# Shaping a nanobody for a winged-helix protein

The target is an archaeal Ribonuclease R winged-helix domain-containing protein.

Target sequence: MKFQKYFRALHCMTRWNIIKIIGEEEKGTGEILDELGKMGETLVRSSIYYHLSELEKTGIIEQTGYREEGGGAPEKLWKLKTREIKIDLLDSSKSNSQDIR

Starting nanobody, numbered sequentially along the chain: QVQLVESGGGLVQAGGSLRLSCAASGFTVSDNDMHWYRQAPGKEREWVAAIDSINDKAHYADSVKGRFTISRDNAKNTVYLQMNSLKPEDTAVYYCNVERLDERRELHDYWGQGTQVTVSS

Nothing here is measured in the lab: structures and binding outcomes alike are computational predictions.

## CDR3 at the target's helix, CDR1 and CDR2 at its strand

Step 1. With L101V/L107R in place, predicted binding falls sharply. In the starting nanobody, our first working design, both leucines belong to the CDR3 loop: L101 rests against target Y49 and Y50, and L107 against R45, S46 and Y49. The variant cannot be placed reliably, so its contacts are unknown. Valine may reach the tyrosines less well, and arginine may be repelled by R45.

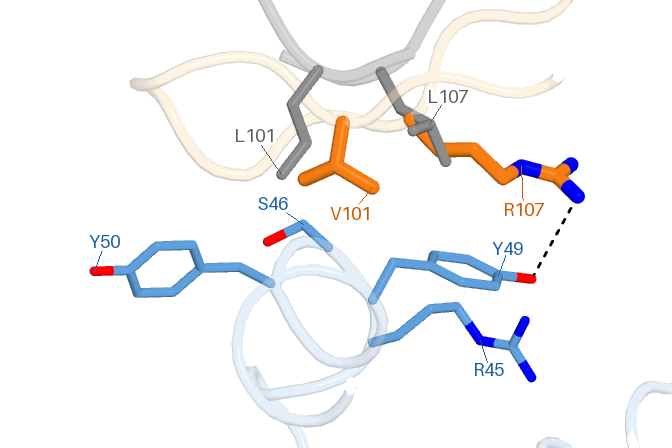
L101V/L107R near target R45, S46, Y49 and Y50, with old side chains in gray, new ones in orange and target residues in blue. The close-ups each come from a single predicted structure, whose polar contacts are dashed; the discussion ignores those that don't recur across predictions.

Step 2. The H35M/D52L variant is predicted to bind far less tightly than the working design. Binder H35, in CDR1, leans on target Y66, while D52, in CDR2, only grazes Q63. No convincing complex emerges after the change. Trading a flat ring for a flexible chain could loosen the fit to Y66, and leucine offers the polar Q63 no hydrogen bond.

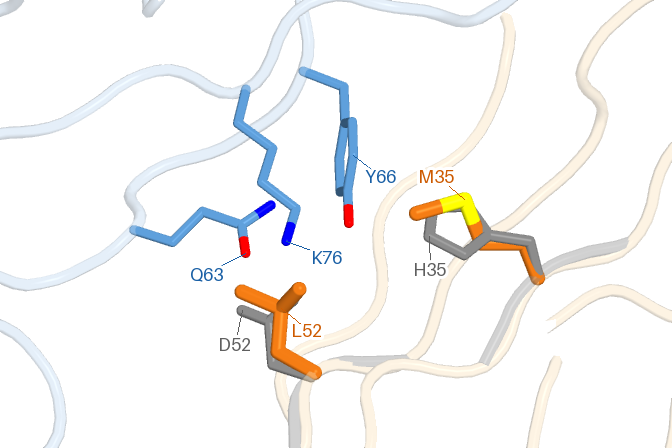
H35M/D52L laid onto the earlier design's pose, near target Q63, Y66 and K76.

Step 3. In the model, H35D/L107M engages the target much less strongly than the working design. Before the change, these positions touch target Y66 and the R45, S46 and Y49 patch, respectively; afterward, the binder's position is uncertain. A short, charged aspartate seems a poor partner for an aromatic face, though the methionine may contribute too.

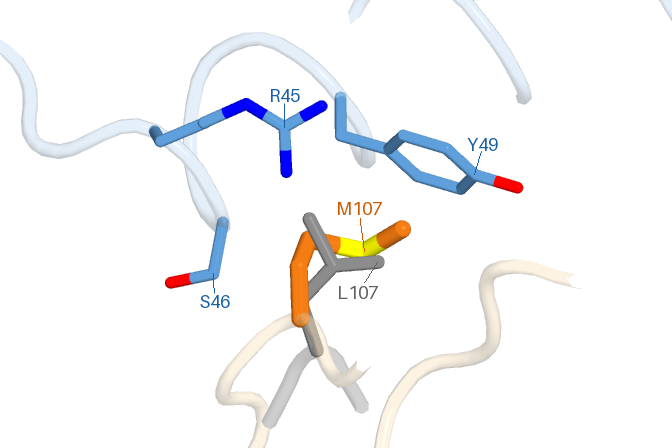
L107M laid onto the earlier design's pose, near target R45, S46 and Y49.

Step 4. With D52S/L107D, binding is expected to decrease greatly. Binder D52 has little contact to lose, whereas L107 supplies a nonpolar surface against target Y49 and its neighbors. Burying aspartate there may cost more than any attraction to target R45 repays, but the model offers no dependable arrangement to check.

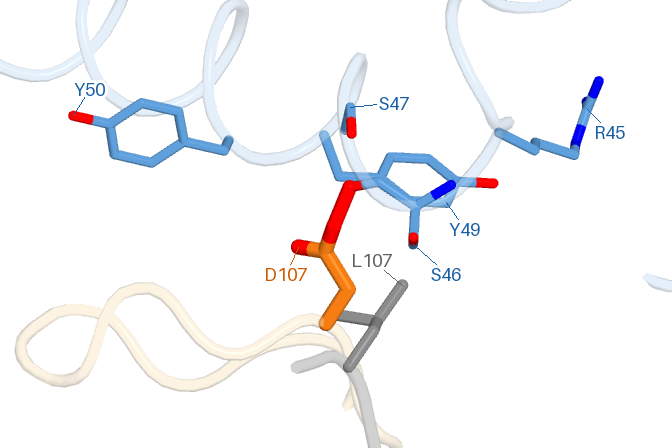
L107D near target R45, S46, S47, Y49 and Y50.

Step 5. Our model suggests that L101F/L107M hinders recognition of the target, though less severely than the earlier pairs. Both replacements stay hydrophobic, like the leucines that meet target Y49, yet the variant finds no clear placement. Shape may matter here as well as greasiness. The starting nanobody remains the working design.

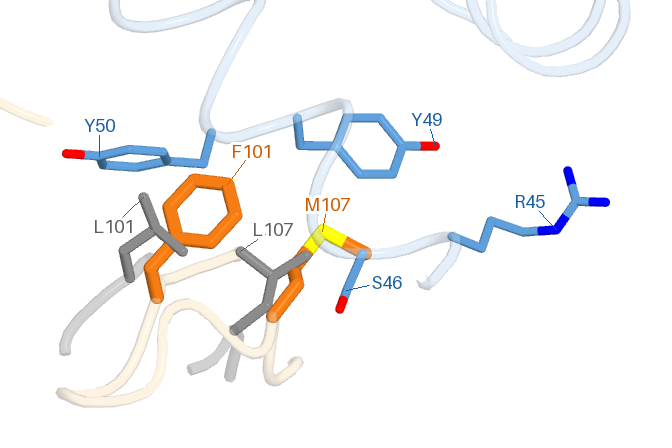
L101F/L107M near target R45, S46, Y49 and Y50.

## CDR2 around target E56, Q63 and Y66

Step 6. With D52N/K57N in place, predicted binding rises. Where binder D52 merely brushes target Q63, N52 hydrogen-bonds to both Q63 and E56. Asparagine is about the size of aspartate, but sheds the negative charge and can donate hydrogen bonds, which suits a neighboring glutamate. Binder position 57, also in CDR2, has no lasting contact before or after, although its effect cannot be separated out.

Elsewhere, binder I54 gains contact with the target's own K57, binder E99 loses its salt bridge to R45, and L107 parts from R45 and S46. Both mutations are carried into the working design.

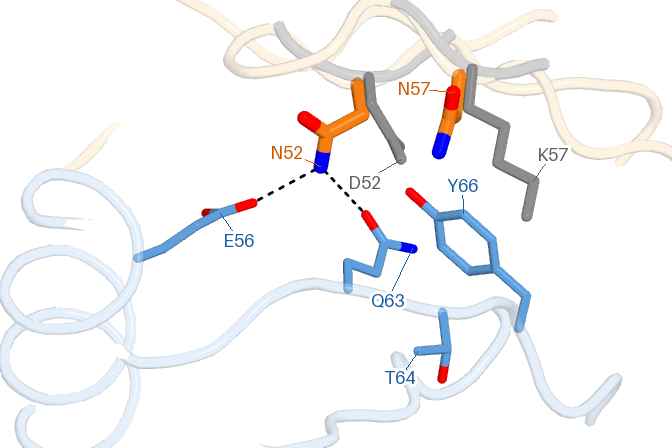
D52N/K57N near target E56, Q63, T64 and Y66.

Step 7. The N52H/H59M variant should, by prediction, bind far less tightly than the new working design. It replaces the amide that links target E56 and Q63, along with the CDR2 ring that lies against G65 and Y66. Its own contacts are unresolved. Histidine may not reproduce the amide's bonding geometry, and methionine has no flat face to lay on the strand.

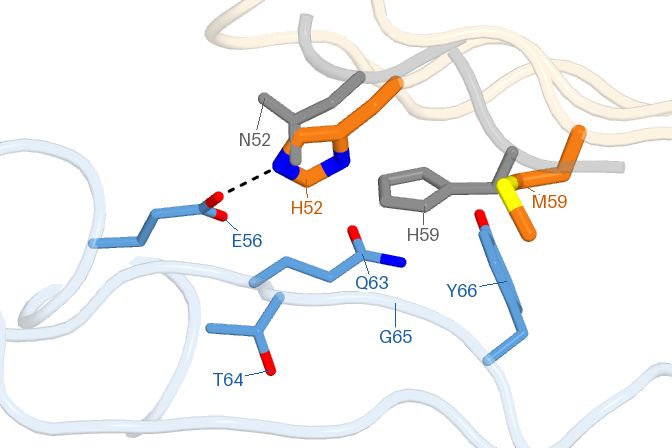
N52H/H59M near target E56, Q63, T64, G65 and Y66.

Step 8. As modelled, N55R/E106F engages the target much more weakly than the working design. Both original residues are peripheral: N55 in CDR2 skims target E62 and Q63, and E106 in CDR3 skims S46. These faint contacts do not explain the drop, and the variant yields no trustworthy complex to inspect.

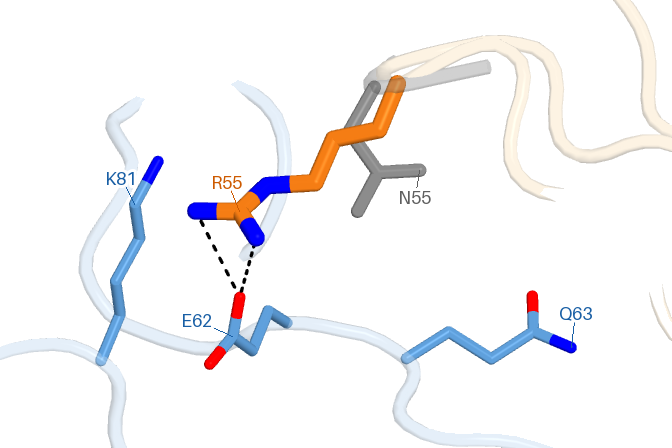
N55R near target E62, Q63 and K81.

Step 9. Once A50N/E106Q is introduced, binding is expected to decrease steeply. Binder A50, in CDR2, sets its methyl group against target Y66, where a larger, polar asparagine may not fit. E106Q also removes a charge at the rim. With the variant's placement in doubt, crowding is only one possible reading.

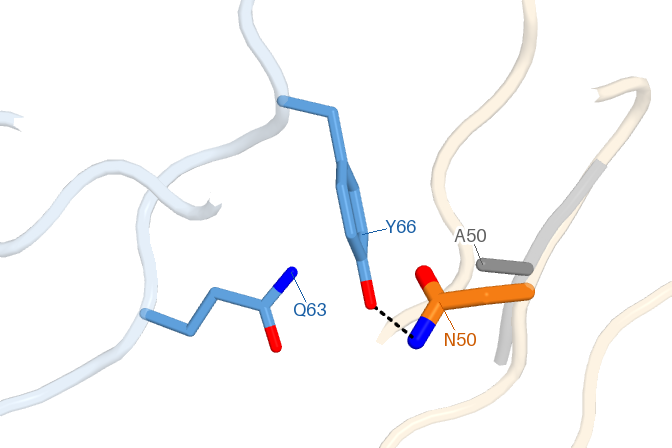
A50N near target Q63 and Y66.

## The target's helix tyrosines and K76

Step 10. Our model suggests that R105D/L107F strongly hinders recognition. In the working design's CDR3, R105 lies against target Y50 and L107 against Y49. Arginine's long chain and flat, positive tip suit an aromatic ring, and aspartate has neither. Phenylalanine may also be too bulky at 107, though no reliable structure shows either problem.

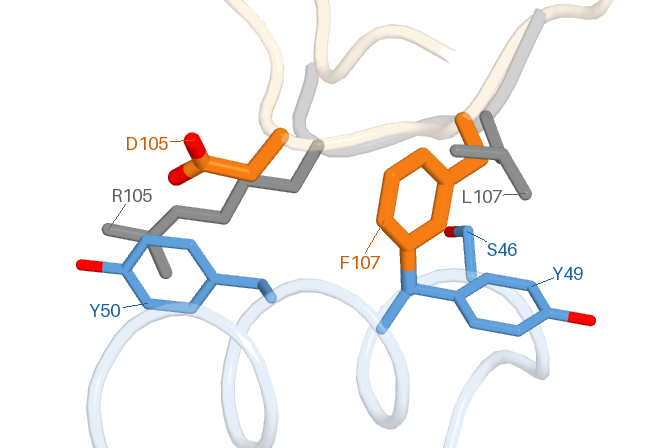
R105D/L107F near target S46, Y49 and Y50.

Step 11. With D33E/R105T in place, predicted binding falls a long way. Binder D33, in CDR1, forms a salt bridge with target K76. Glutamate keeps the charge but adds a carbon, which could misalign the pair, while threonine may fall short of target Y50. The model cannot settle on a binding position, and either mutation could be responsible.

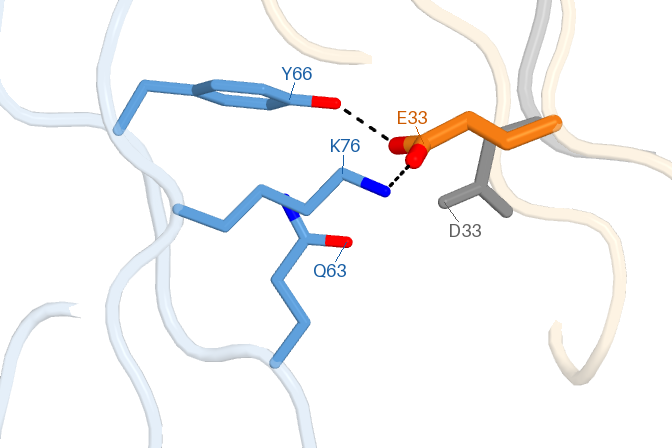
D33E near target Q63, Y66 and K76.

## Binder positions facing the strand and the helix

Step 12. The H59Y/L101F variant is predicted to bind more tightly than the working design. Binder H59 touches only target G65 and Y66, whereas Y59 runs along the strand from Q63 to Y66 and hydrogen-bonds to the backbone of Q63. On the helix, F101 keeps leucine's contacts with target Y49 and Y50 and adds S53.

Both larger side chains cover more of the target, so both may help, and both join the working design. L101F also appears in the unfavorable step 5, with another partner and background, a reminder that a pair's result is no verdict on each member.

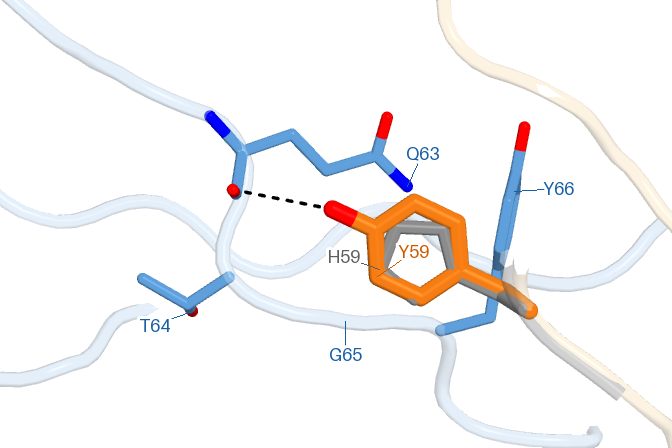
H59Y near target Q63, T64, G65 and Y66.

Step 13. In the model, Y59W/F101G engages the target far less strongly than this updated design. W59 covers the same four strand residues as tyrosine, with its hydrogen bond going to the backbone of target T64 instead. G101, lacking a side chain, keeps no stable contact with the helix. Binder N55 also loses a hydrogen bond that it makes to the Q63 backbone in the working design, while framework Y37 gains contact with target P74. The gap at 101 is a plausible cause, but tryptophan is not tested alone.

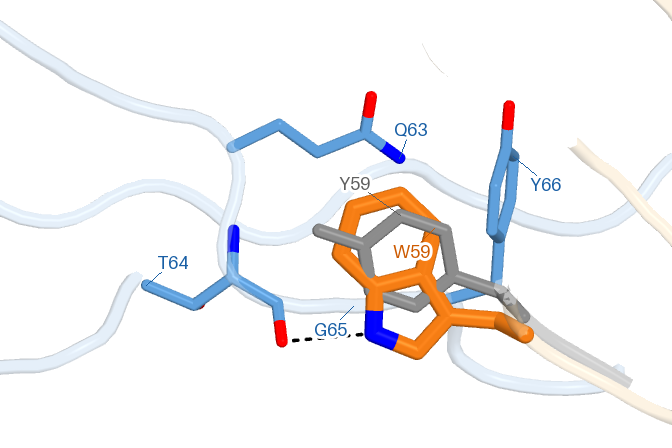
Y59W near target Q63, T64, G65 and Y66.

Step 14. With Y59H/R105G, binding is expected to decrease markedly. Returning to histidine shrinks the footprint of position 59 to target G65 and Y66 and gives up its backbone hydrogen bond. Glycine at 105 loses hold of target Y50. The binder thus sheds contact on strand and helix together, which probably explains the size of the loss.

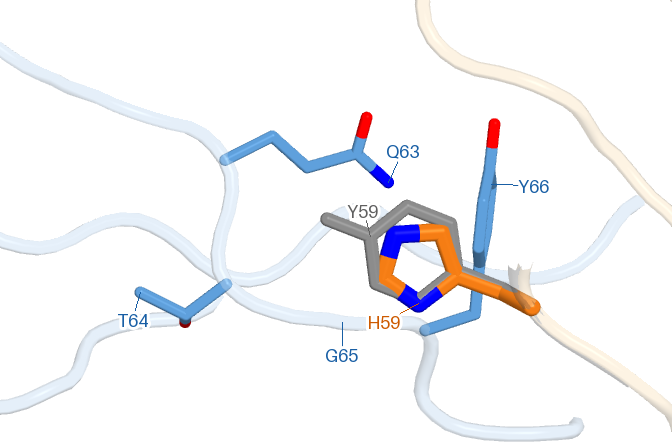
Y59H near target Q63, T64, G65 and Y66.

Step 15. Our model suggests that A50G/N52Y severely hinders recognition. Glycine removes the methyl group that meets target Y66, and tyrosine puts a large ring where a compact amide bonds to E56 and Q63. One may leave a hole while the other crowds its site, though the modelled complex is too uncertain to tell.

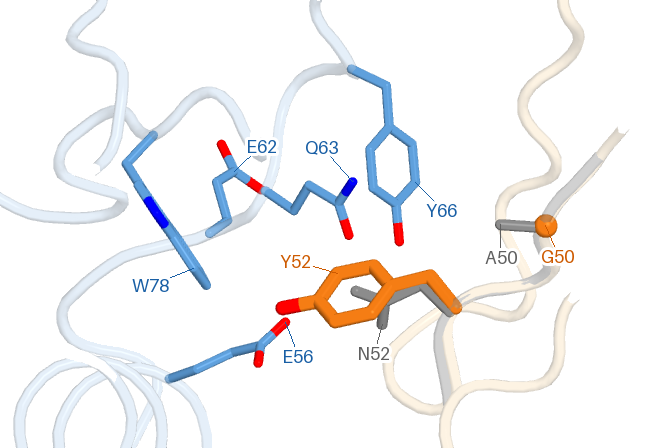
A50G/N52Y laid onto the earlier design's pose, near target E56, E62, Q63, Y66 and W78.

Step 16. With N55K/F101D in place, computed binding falls heavily. The pair replaces the asparagine bonded to the target's Q63 backbone and the ring nestled against Y49, Y50 and S53. New contacts cannot be assigned with confidence, but aspartate likely prefers water to that largely aromatic patch, and lysine may be too long to preserve the bond.

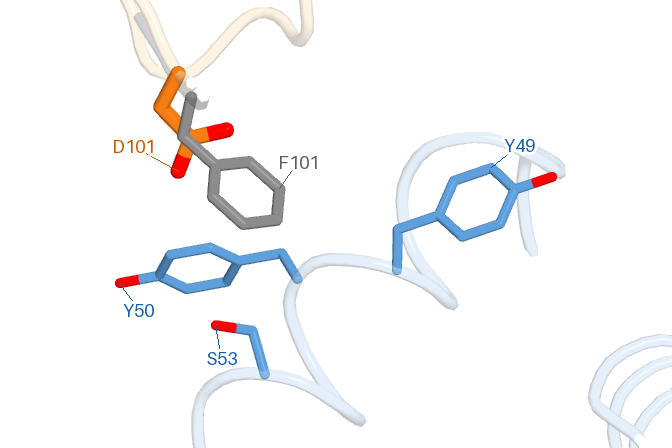
F101D laid onto the earlier design's pose, near target Y49, Y50 and S53.

Step 17. The Y59F/F101Y variant is predicted to bind much less tightly than the working design. Chemically, it just removes a hydroxyl from one ring and adds one to the other. F59 still covers target Q63 through Y66 but lacks the backbone hydrogen bond. Y101 retains target Y49 while losing Y50 and S53. The hydroxyl appears useful at 59 and awkward at 101, although the share of each is unknown.

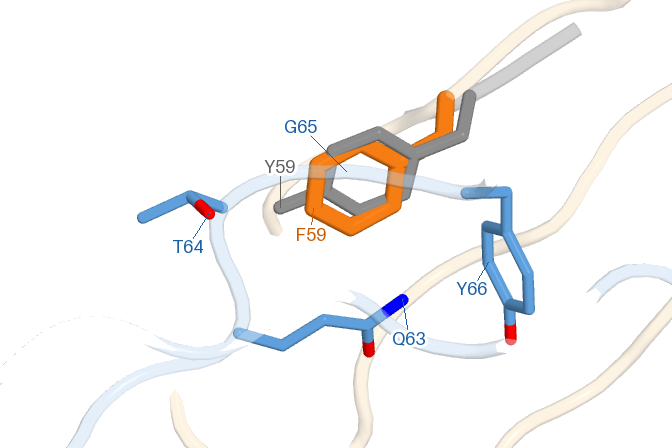
Y59F near target Q63, T64, G65 and Y66.

Step 18. As modelled, Y59H/R105I engages the target less strongly than the working design. H59 again reaches only target G65 and Y66, and binder D33 now sits near the like-charged target E56. Isoleucine, however, keeps arginine's contact with target Y50. The loss is milder than in step 14, which differs only by having glycine at 105, suggesting that a side chain against Y50 is worth keeping.

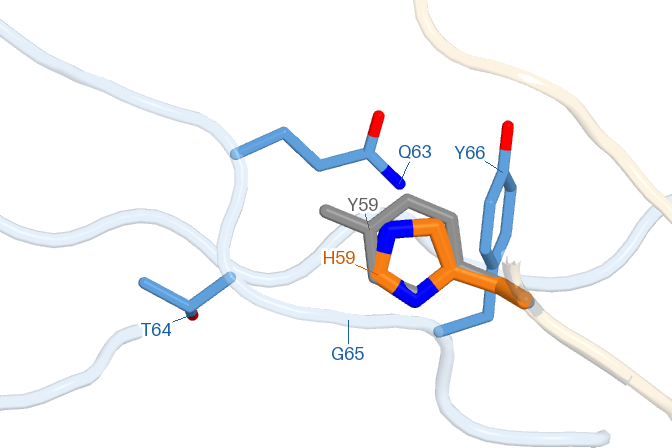
Y59H beside the target's Q63, T64, G65 and Y66.

## The whole interface

The best design is the one from step 12, carrying D52N/K57N/H59Y/L101F. It is predicted to bind far better than the starting nanobody, with moderate confidence in the modelled interface.

Final sequence: QVQLVESGGGLVQAGGSLRLSCAASGFTVSDNDMHWYRQAPGKEREWVAAINSINDNAYYADSVKGRFTISRDNAKNTVYLQMNSLKPEDTAVYYCNVERFDERRELHDYWGQGTQVTVSS

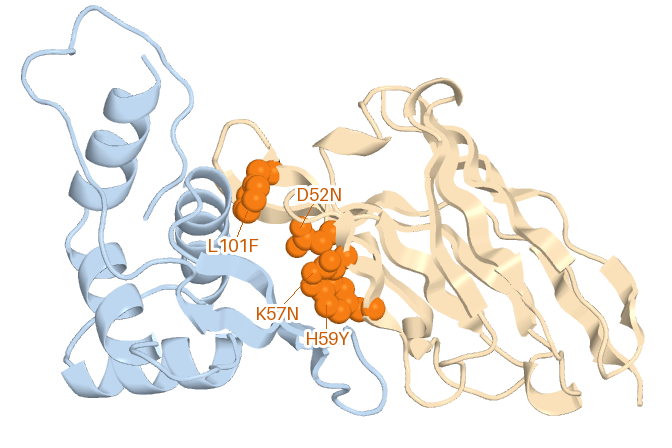
The final complex, with the target in pale blue, the binder in pale orange and side chains that differ from the start as orange spheres.

Along the target's strand, the predictions favor tyrosine at binder position 59, with a ring to cover Q63 through Y66 and a hydroxyl to reach the backbone. Binder H35, framework W47 and the small A50 gather around target Y66. Nearby, they favor compact polar side chains: N52 bonding to target E56 and Q63, N55 to the Q63 backbone, and D33 pairing with K76.

On the helix, the predictions favor substantial side chains against the two tyrosines: phenylalanine at binder position 101 spanning target Y49, Y50 and S53, leucine at 107 against Y49, and arginine at 105 against Y50.

They disfavor variants that put glycine or aspartate into those CDR3 contacts, add bulk at binder position 52, resize A50, or shift the hydroxyl from 59 to 101. Because every step changes two residues, these preferences are firmer for the combinations than for any single mutation.